The starting design is a nanobody that sits against a largely helical face of its target, an MmcQ/YjbR family DNA-binding protein from Acidobacteriota. Nothing here comes from a binding experiment: structures and outcomes alike are predictions.

Target sequence: MMNAEHFRRIALQMEGAIEGAHMGHPDFRVNGRIFATLHPDLQRGMVKLTPEQQQRFTRENPEMFVPESGAWGRQGCTRVRLDLVGEDALGETITLAWQNTTRKNVVGQAKPKRKTRSIPPSPKR

Starting nanobody: QVQLQESGGGLVQAGGSLRLSCAVSGITVSSALMYWYRQAPGKQRELVAIINRKGRITYADSAKGRFTISRDNTKNTVYLQMDNLKPEDTAVYYCNAFRRYNSYWGQGTQVTVSS

Co-folded model of the target and the binder:
């Protein structure tokens, strides 16, 4: 059984990854872009997969991986049940999310500078 | 103690091939999620390939069709066969093991592809 600490540990091992917060939710960013988040209940996470990767993981492990609702889900954002997911699948999906997000900073592609999508981390009291 | 040692790098002409090896001690390669990464000078490290404990393989787009990850459990070694090499494949290649919430890195092996 995985938990939020395991999720955090894996995410922060990725090169250039930093932890922040968005609307009180822990998030994990590389080059200023979110690749993974923890839900406020700390029982679920989110990983930014491609639609192809999402389809593979949801097909293979439908109880562990569920697309997010709406446009986010259609673009590949995928909810992870931390109480059900194994170490392999969690490690794989967080790594893929990180890679997908670092590729968006490749030369010749404008980096999104959206103020509303980046909120400085706030310590929880 | 867990140790990873990459070997097999070197200088090769474009279109050539290399086989990298990652010799592992302290854990069995079949008990860990095994990765190959690479890092070109001044660039961020990038994923190349993953092989999980069950042997399922995932490739980054840059590696698909040209690179092959494999595992030899009797030698406790992970390999990266790299074919049809291009100058943009020039990088230090790193082996990484993830097991029981810990990550272990090798020191890397240099691959240089000349045009």

Residues are numbered sequentially along each chain, not by an antibody scheme. The binder's CDR1 lies on the target helix bearing D88, G91 and T95, while CDR2 reaches target D88, E92 and R56. CDR3 rests between target E87 and the helix bearing H6, R9, I10 and Q13, and the framework meets target E15, W98 and Q99. Mutations always refer to the binder.

## Round 1: R53F+R56L+F98M

In CDR2, binder R53 forms a salt bridge with target D88, and binder R56 with target E60 and E92. In CDR3, F98 packs against target I10, Q13 and E87. What happens when all three are replaced by hydrophobic residues?

Predicted affinity decreases sharply, and the starting design stays. The variant cannot be placed reliably on the target. Lost charge pairing is a plausible cause, but no single mutation can be blamed.

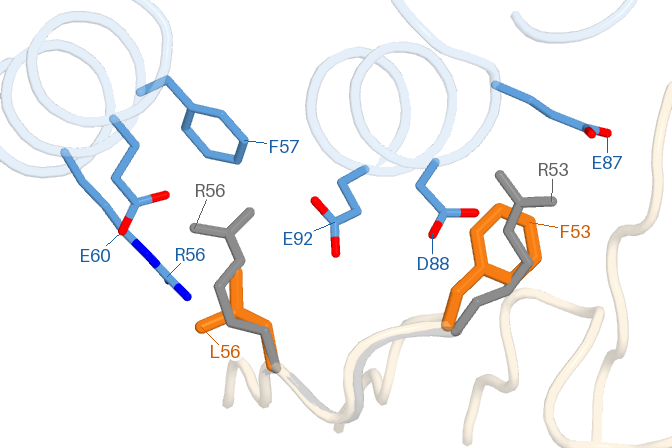
R53F and R56L, laid onto the earlier design's pose near target R56, E60, D88 and E92, with old side chains gray, new ones orange and target residues blue. Throughout, dashed lines are the polar contacts of just the one model drawn; some don't hold up in repeat predictions, and the text doesn't count them.

## Round 2: N102T

Binder N102, in CDR3, only grazes target Q13. Does a threonine make a difference here?

Predicted affinity increases, and N102T is carried forward. The threonine hydrogen-bonds to target R9, and neighboring binder Y101 now packs on target I10. A few contacts elsewhere fade, but the new bond may help seat the loop.

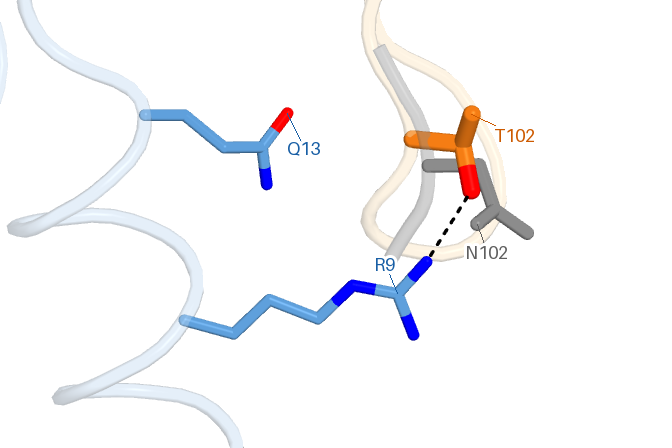
N102T beside target R9 and Q13.

## Round 3: R56K

Binder R56 pairs with target E60 while lying against the like-charged target R56. Can lysine stand in for it?

The swap decreases predicted affinity and is dropped. Lysine keeps the salt bridge, the packing and the like-charged neighbor, so the contacts do not explain the loss.

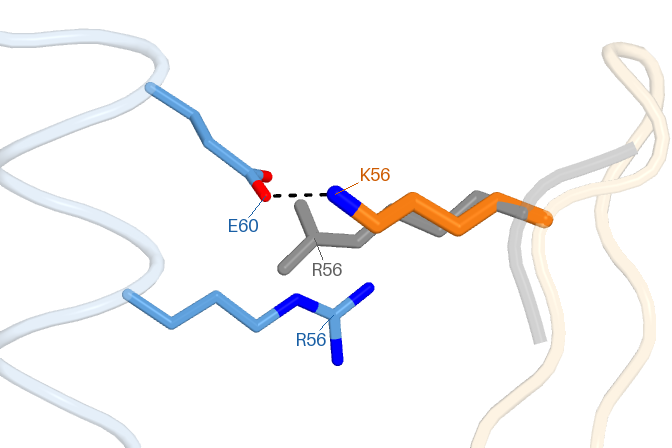
R56K with target R56 and E60.

## Round 4: R100D

Binder R100, in CDR3, hydrogen-bonds through its backbone to target E87. How much does reversing its charge matter?

Predicted affinity is about the same, so R100 stays. Aspartate brings a negative charge near target E87 but preserves the backbone bond, which suggests that the main chain does the work here.

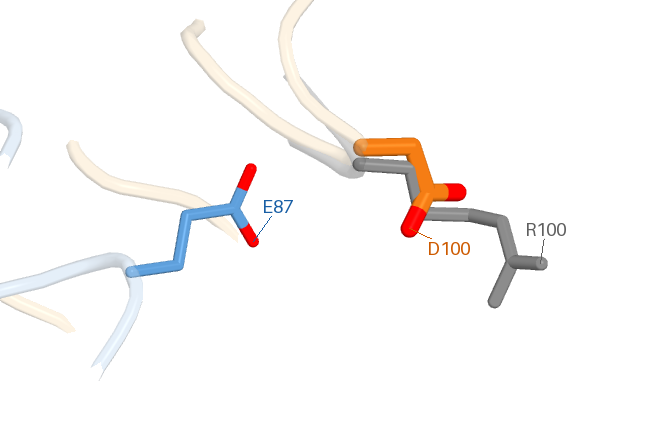
R100D next to target E87.

## Round 5: T58D

Binder T58, in CDR2, hydrogen-bonds to target R56 and packs on target L96. What does an aspartate do in its place?

There is a large decrease in predicted affinity, and T58 remains. Aspartate forms a salt bridge with target R56, but it also sits near the acidic target E92 and gives up the packing. Repulsion and lost nonpolar contact probably outweigh the new pair.

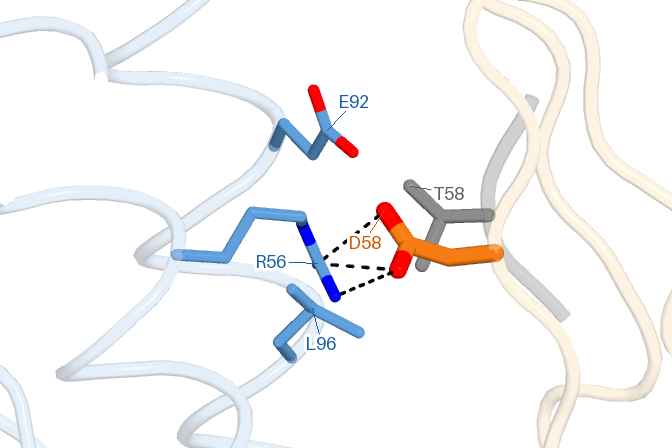
T58D among target R56, E92 and L96.

## Round 6: T102S

Binder T102 hydrogen-bonds to target R9. Serine has the hydroxyl without the methyl group, so are the two interchangeable?

Predicted affinity decreases, and threonine is retained. Serine merely brushes target R9 and Q13. Threonine's branch may be what holds the hydroxyl in position to bond.

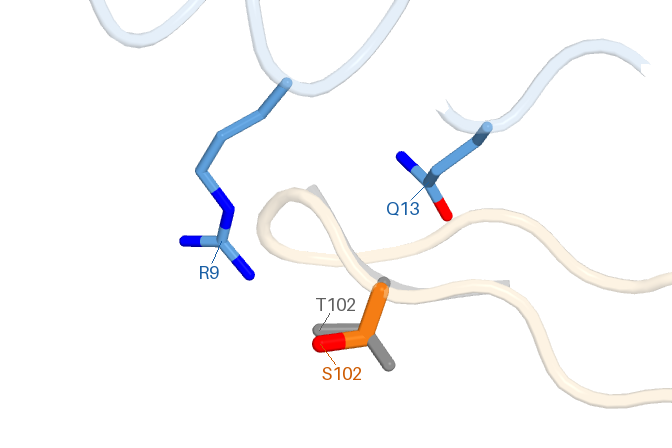
T102S near target R9 and Q13.

## Round 7: R56E+I57Q+T102Q

Binder R56 pairs with target E60, the backbone of binder I57 bonds to target R56, and binder T102 bonds to target R9. How does the design fare with a glutamate and two glutamines there?

Together they decrease predicted affinity, and none is kept. Binder E56 and Q57 find no lasting partner, and Q102 makes only glancing contact. The lost polar bonds may account for this, though their shares cannot be separated.

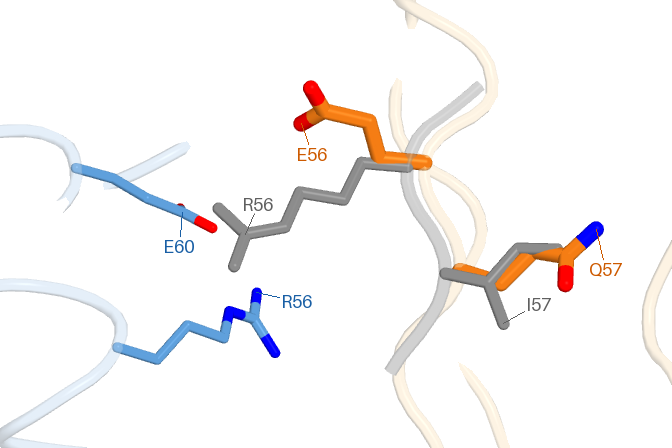
R56E and I57Q near target R56 and E60.

## Round 8: K54D+R56F+Y101F

Binder K54, in CDR2, has no stable target contact, and binder R56 pairs with target E60. Binder Y101 hydrogen-bonds to target H6 and packs on target H6, R9, I10 and E87. What follows from changing all three?

Predicted affinity hardly moves, and the best design so far stands. Binder D54 remains unengaged, F56 packs on target R56, and F101 keeps the tyrosine's packing and backbone bonds. Neither the salt bridge nor the hydroxyl seems essential, although opposing effects could cancel.

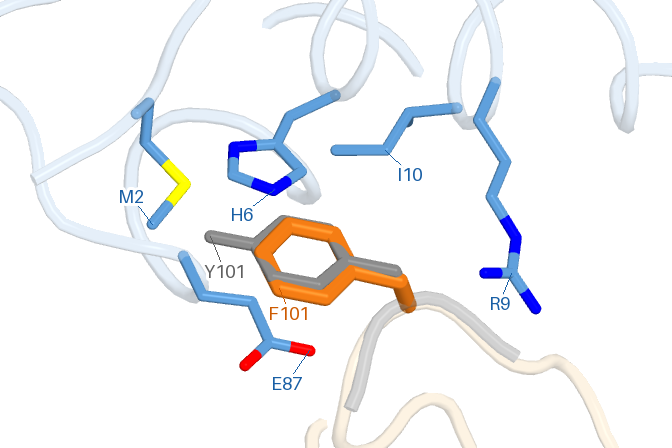
Y101F among target M2, H6, R9, I10 and E87.

## Round 9: F98L

Binder F98 packs against target I10 and E87. What if its ring gives way to a smaller, branched side chain?

Predicted affinity increases greatly, and F98L joins the design. Leucine touches the same two residues, while binder R45 gains a salt bridge with target E15 and binder N52 a hydrogen bond to target E92. Leucine may fit the space better, letting the whole nanobody settle.

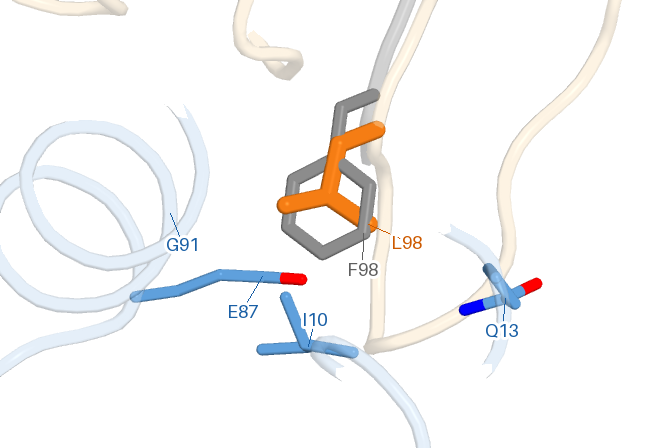
F98L with target I10, Q13, E87 and G91.

## Round 10: L33Y

Binder L33, in CDR1, lies on target D88, G91 and E92. How does a tyrosine suit this stretch of helix?

A steep decrease in predicted affinity keeps L33 in place. The variant has no dependable pose. Glycine lets a partner approach a helix closely, and tyrosine is probably too bulky for that fit.

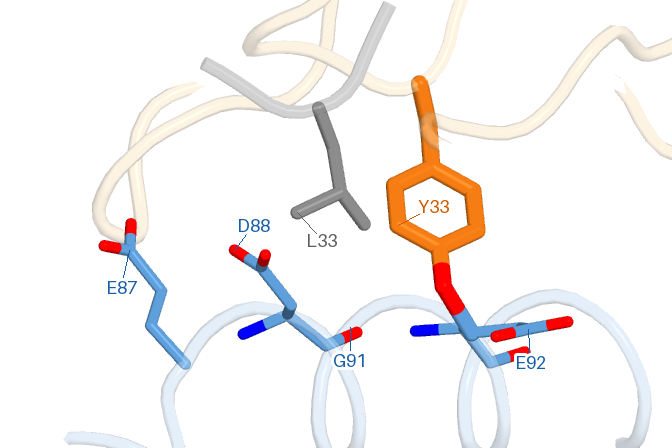
L33Y by target E87, D88, G91 and E92.

## Round 11: N52R+K54R+T102R

Binder N52, in CDR2, packs on target D88 and hydrogen-bonds to target E92. Binder K54 skims target D88, and binder T102 bonds to target R9. What do three arginines bring?

They decrease predicted affinity heavily and are discarded. Binder R52 forms salt bridges with both target acids and R54 stays marginal, but R102 trades a hydrogen bond for a like charge beside target R9. That repulsion may contribute, though it is not tested alone.

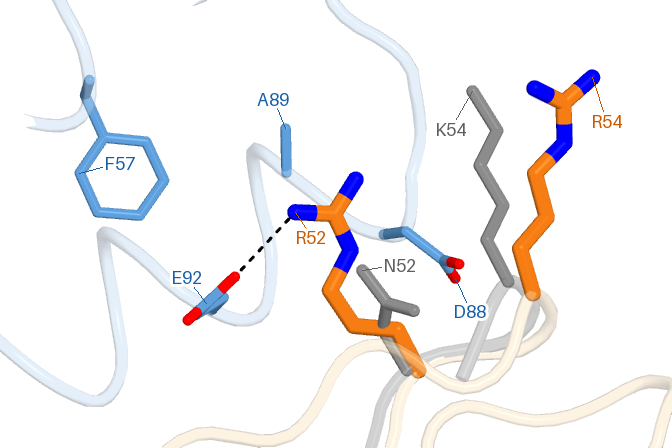
N52R and K54R near target F57, D88, A89 and E92.

## Round 12: N52Y+R56P+Y101L

Binder N52 and R56 both engage target E92, while binder Y101 packs on target M2, H6 and E87. Where do tyrosine, proline and leucine take the design?

Predicted affinity decreases markedly, so the best design so far is unchanged. With no trustworthy pose, the cause is uncertain. Added bulk at 52 or proline's constraint on the backbone could disturb CDR2.

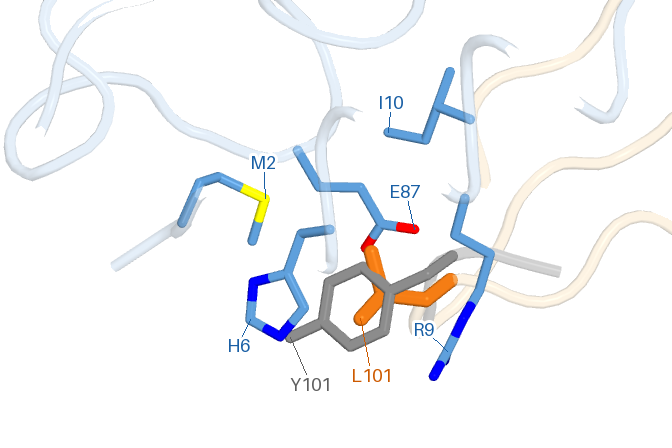
Y101L near target M2, H6, R9, I10 and E87.

## Round 13: Y101F

Binder Y101 packs on target M2, H6 and E87, and its backbone bonds to target Q13 and E87. What is the effect of removing just its hydroxyl?

Predicted affinity holds roughly level, and tyrosine stays. Phenylalanine packs on target H6, I10 and E87 with both backbone bonds intact, so the hydroxyl appears to add little.

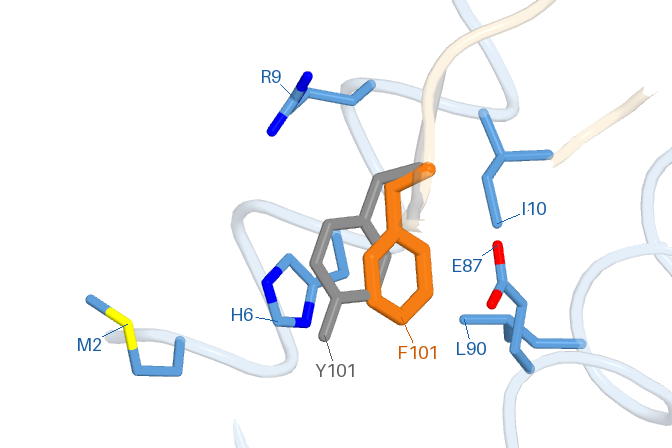
Y101F with target M2, H6, I10, E87 and L90.

## Round 14: L98G

Binder L98 rests against target I10 and E87. What happens with no side chain there at all?

Predicted affinity undergoes a large decrease, and leucine is kept. Glycine makes no sustained contact, and binder Y101 and S103 each lose a backbone bond to the target. An empty space and a more flexible loop are likely reasons.

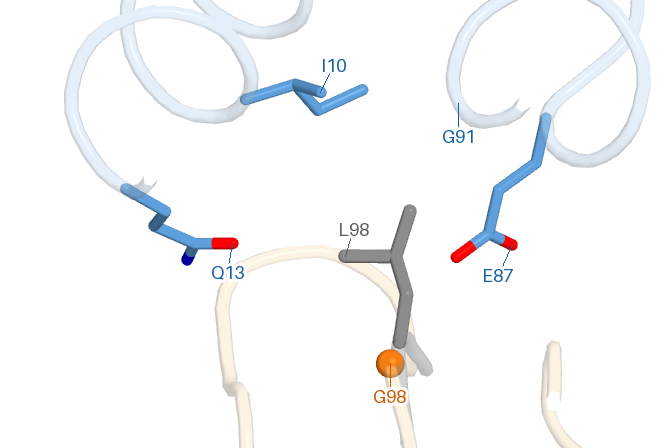
L98G near target I10, Q13, E87 and G91.

## Round 15: Y35F+R56I+Y101V

Binder Y35, in CDR1, hydrogen-bonds to target T95 and the backbone of target G91. Binder R56 bridges to target E60 and E92, and binder Y101 packs on target M2, H6 and E87. How do three nonpolar replacements compare?

The combination increases predicted affinity, and all three are carried forward. Binder F35 still packs on target T95, I56 scarcely reaches target R56, and V101 packs on target H6, R9 and I10 while keeping its backbone bonds. Snugger packing or relief of the arginine–arginine repulsion may help, but the credit belongs to the set.

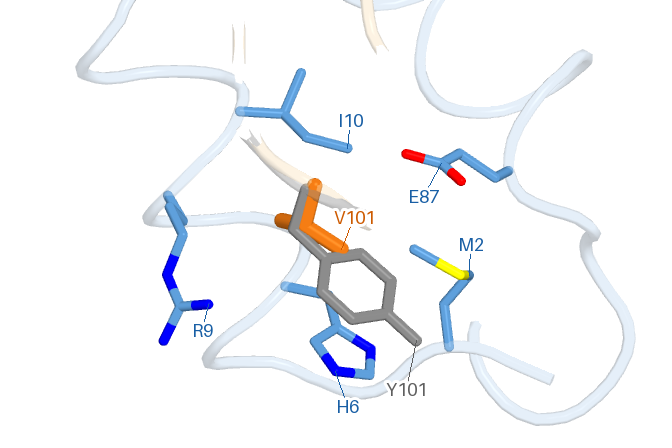
Y101V among target M2, H6, R9, I10 and E87.

## Round 16: S103N

Binder S103, in CDR3, packs on target Q13 and bonds to it through the backbone. Does an amide side chain change things?

Predicted affinity is essentially unchanged, so serine remains. Asparagine adds a hydrogen bond to target Q13, perhaps worth little more than the bonds to water it replaces.

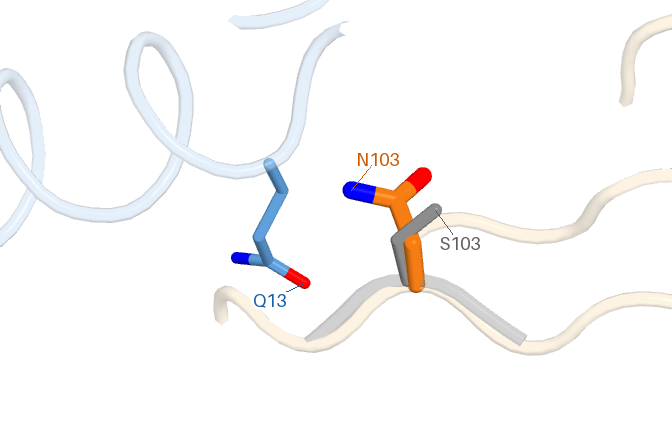
S103N beside target Q13.

## Round 17: V101R

Binder V101 packs on target H6, R9 and I10, with backbone bonds to target Q13 and E87. How does a long, charged side chain do here?

This mutation decreases predicted affinity and is set aside. Arginine packs on target M2, H6 and I10 and adds a backbone bond to target R9, but forms no salt bridge. An unpaired charge is probably costly where valine and the aromatics are tolerated.

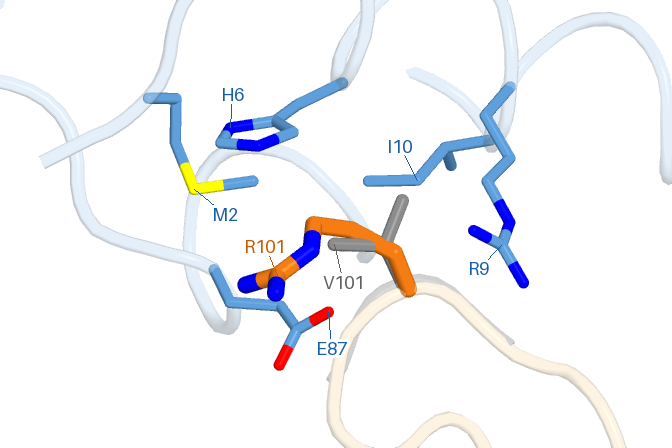
V101R with target M2, H6, R9, I10 and E87.

## What the target asks of a binder

The best design overall comes from round 15 and carries Y35F+R56I+F98L+Y101V+N102T. Its predicted affinity is far above the starting design's, and its interface is modelled with confidence.

Final nanobody: QVQLQESGGGLVQAGGSLRLSCAVSGITVSSALMFWYRQAPGKQRELVAIINRKGIITYADSAKGRFTISRDNTKNTVYLQMDNLKPEDTAVYYCNALRRVTSYWGQGTQVTVSS

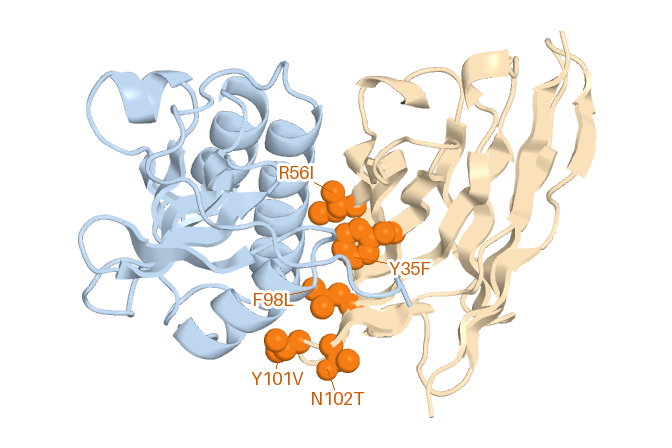
The final complex, with the target pale blue, the binder pale orange and side chains that differ from the start as orange spheres.

The predictions favor compact hydrophobic side chains against the target's helices: leucine at binder 98 on target I10, and leucine at binder 33 over target G91. Binder 101 accepts valine or an aromatic, with the backbone at 100, 101 and 103 bonding to target E87 and Q13. Threonine is favored at binder 58, between target R56 and E92, and at binder 102, although its bond to target R9 is not evident in the final model.

Binder R53 keeps its salt bridge with target D88, and binder F35 and framework Y37 and L47 cover target T95, W98 and Q99, though none of these is varied alone. Binder 56 can do without a charge, at least alongside the other mutations.

The predictions argue against a bulky ring at binder 33, glycine or phenylalanine at 98, aspartate at 58 and arginine at 101. On this surface, fit appears to count for more than an extra salt bridge or hydrogen bond.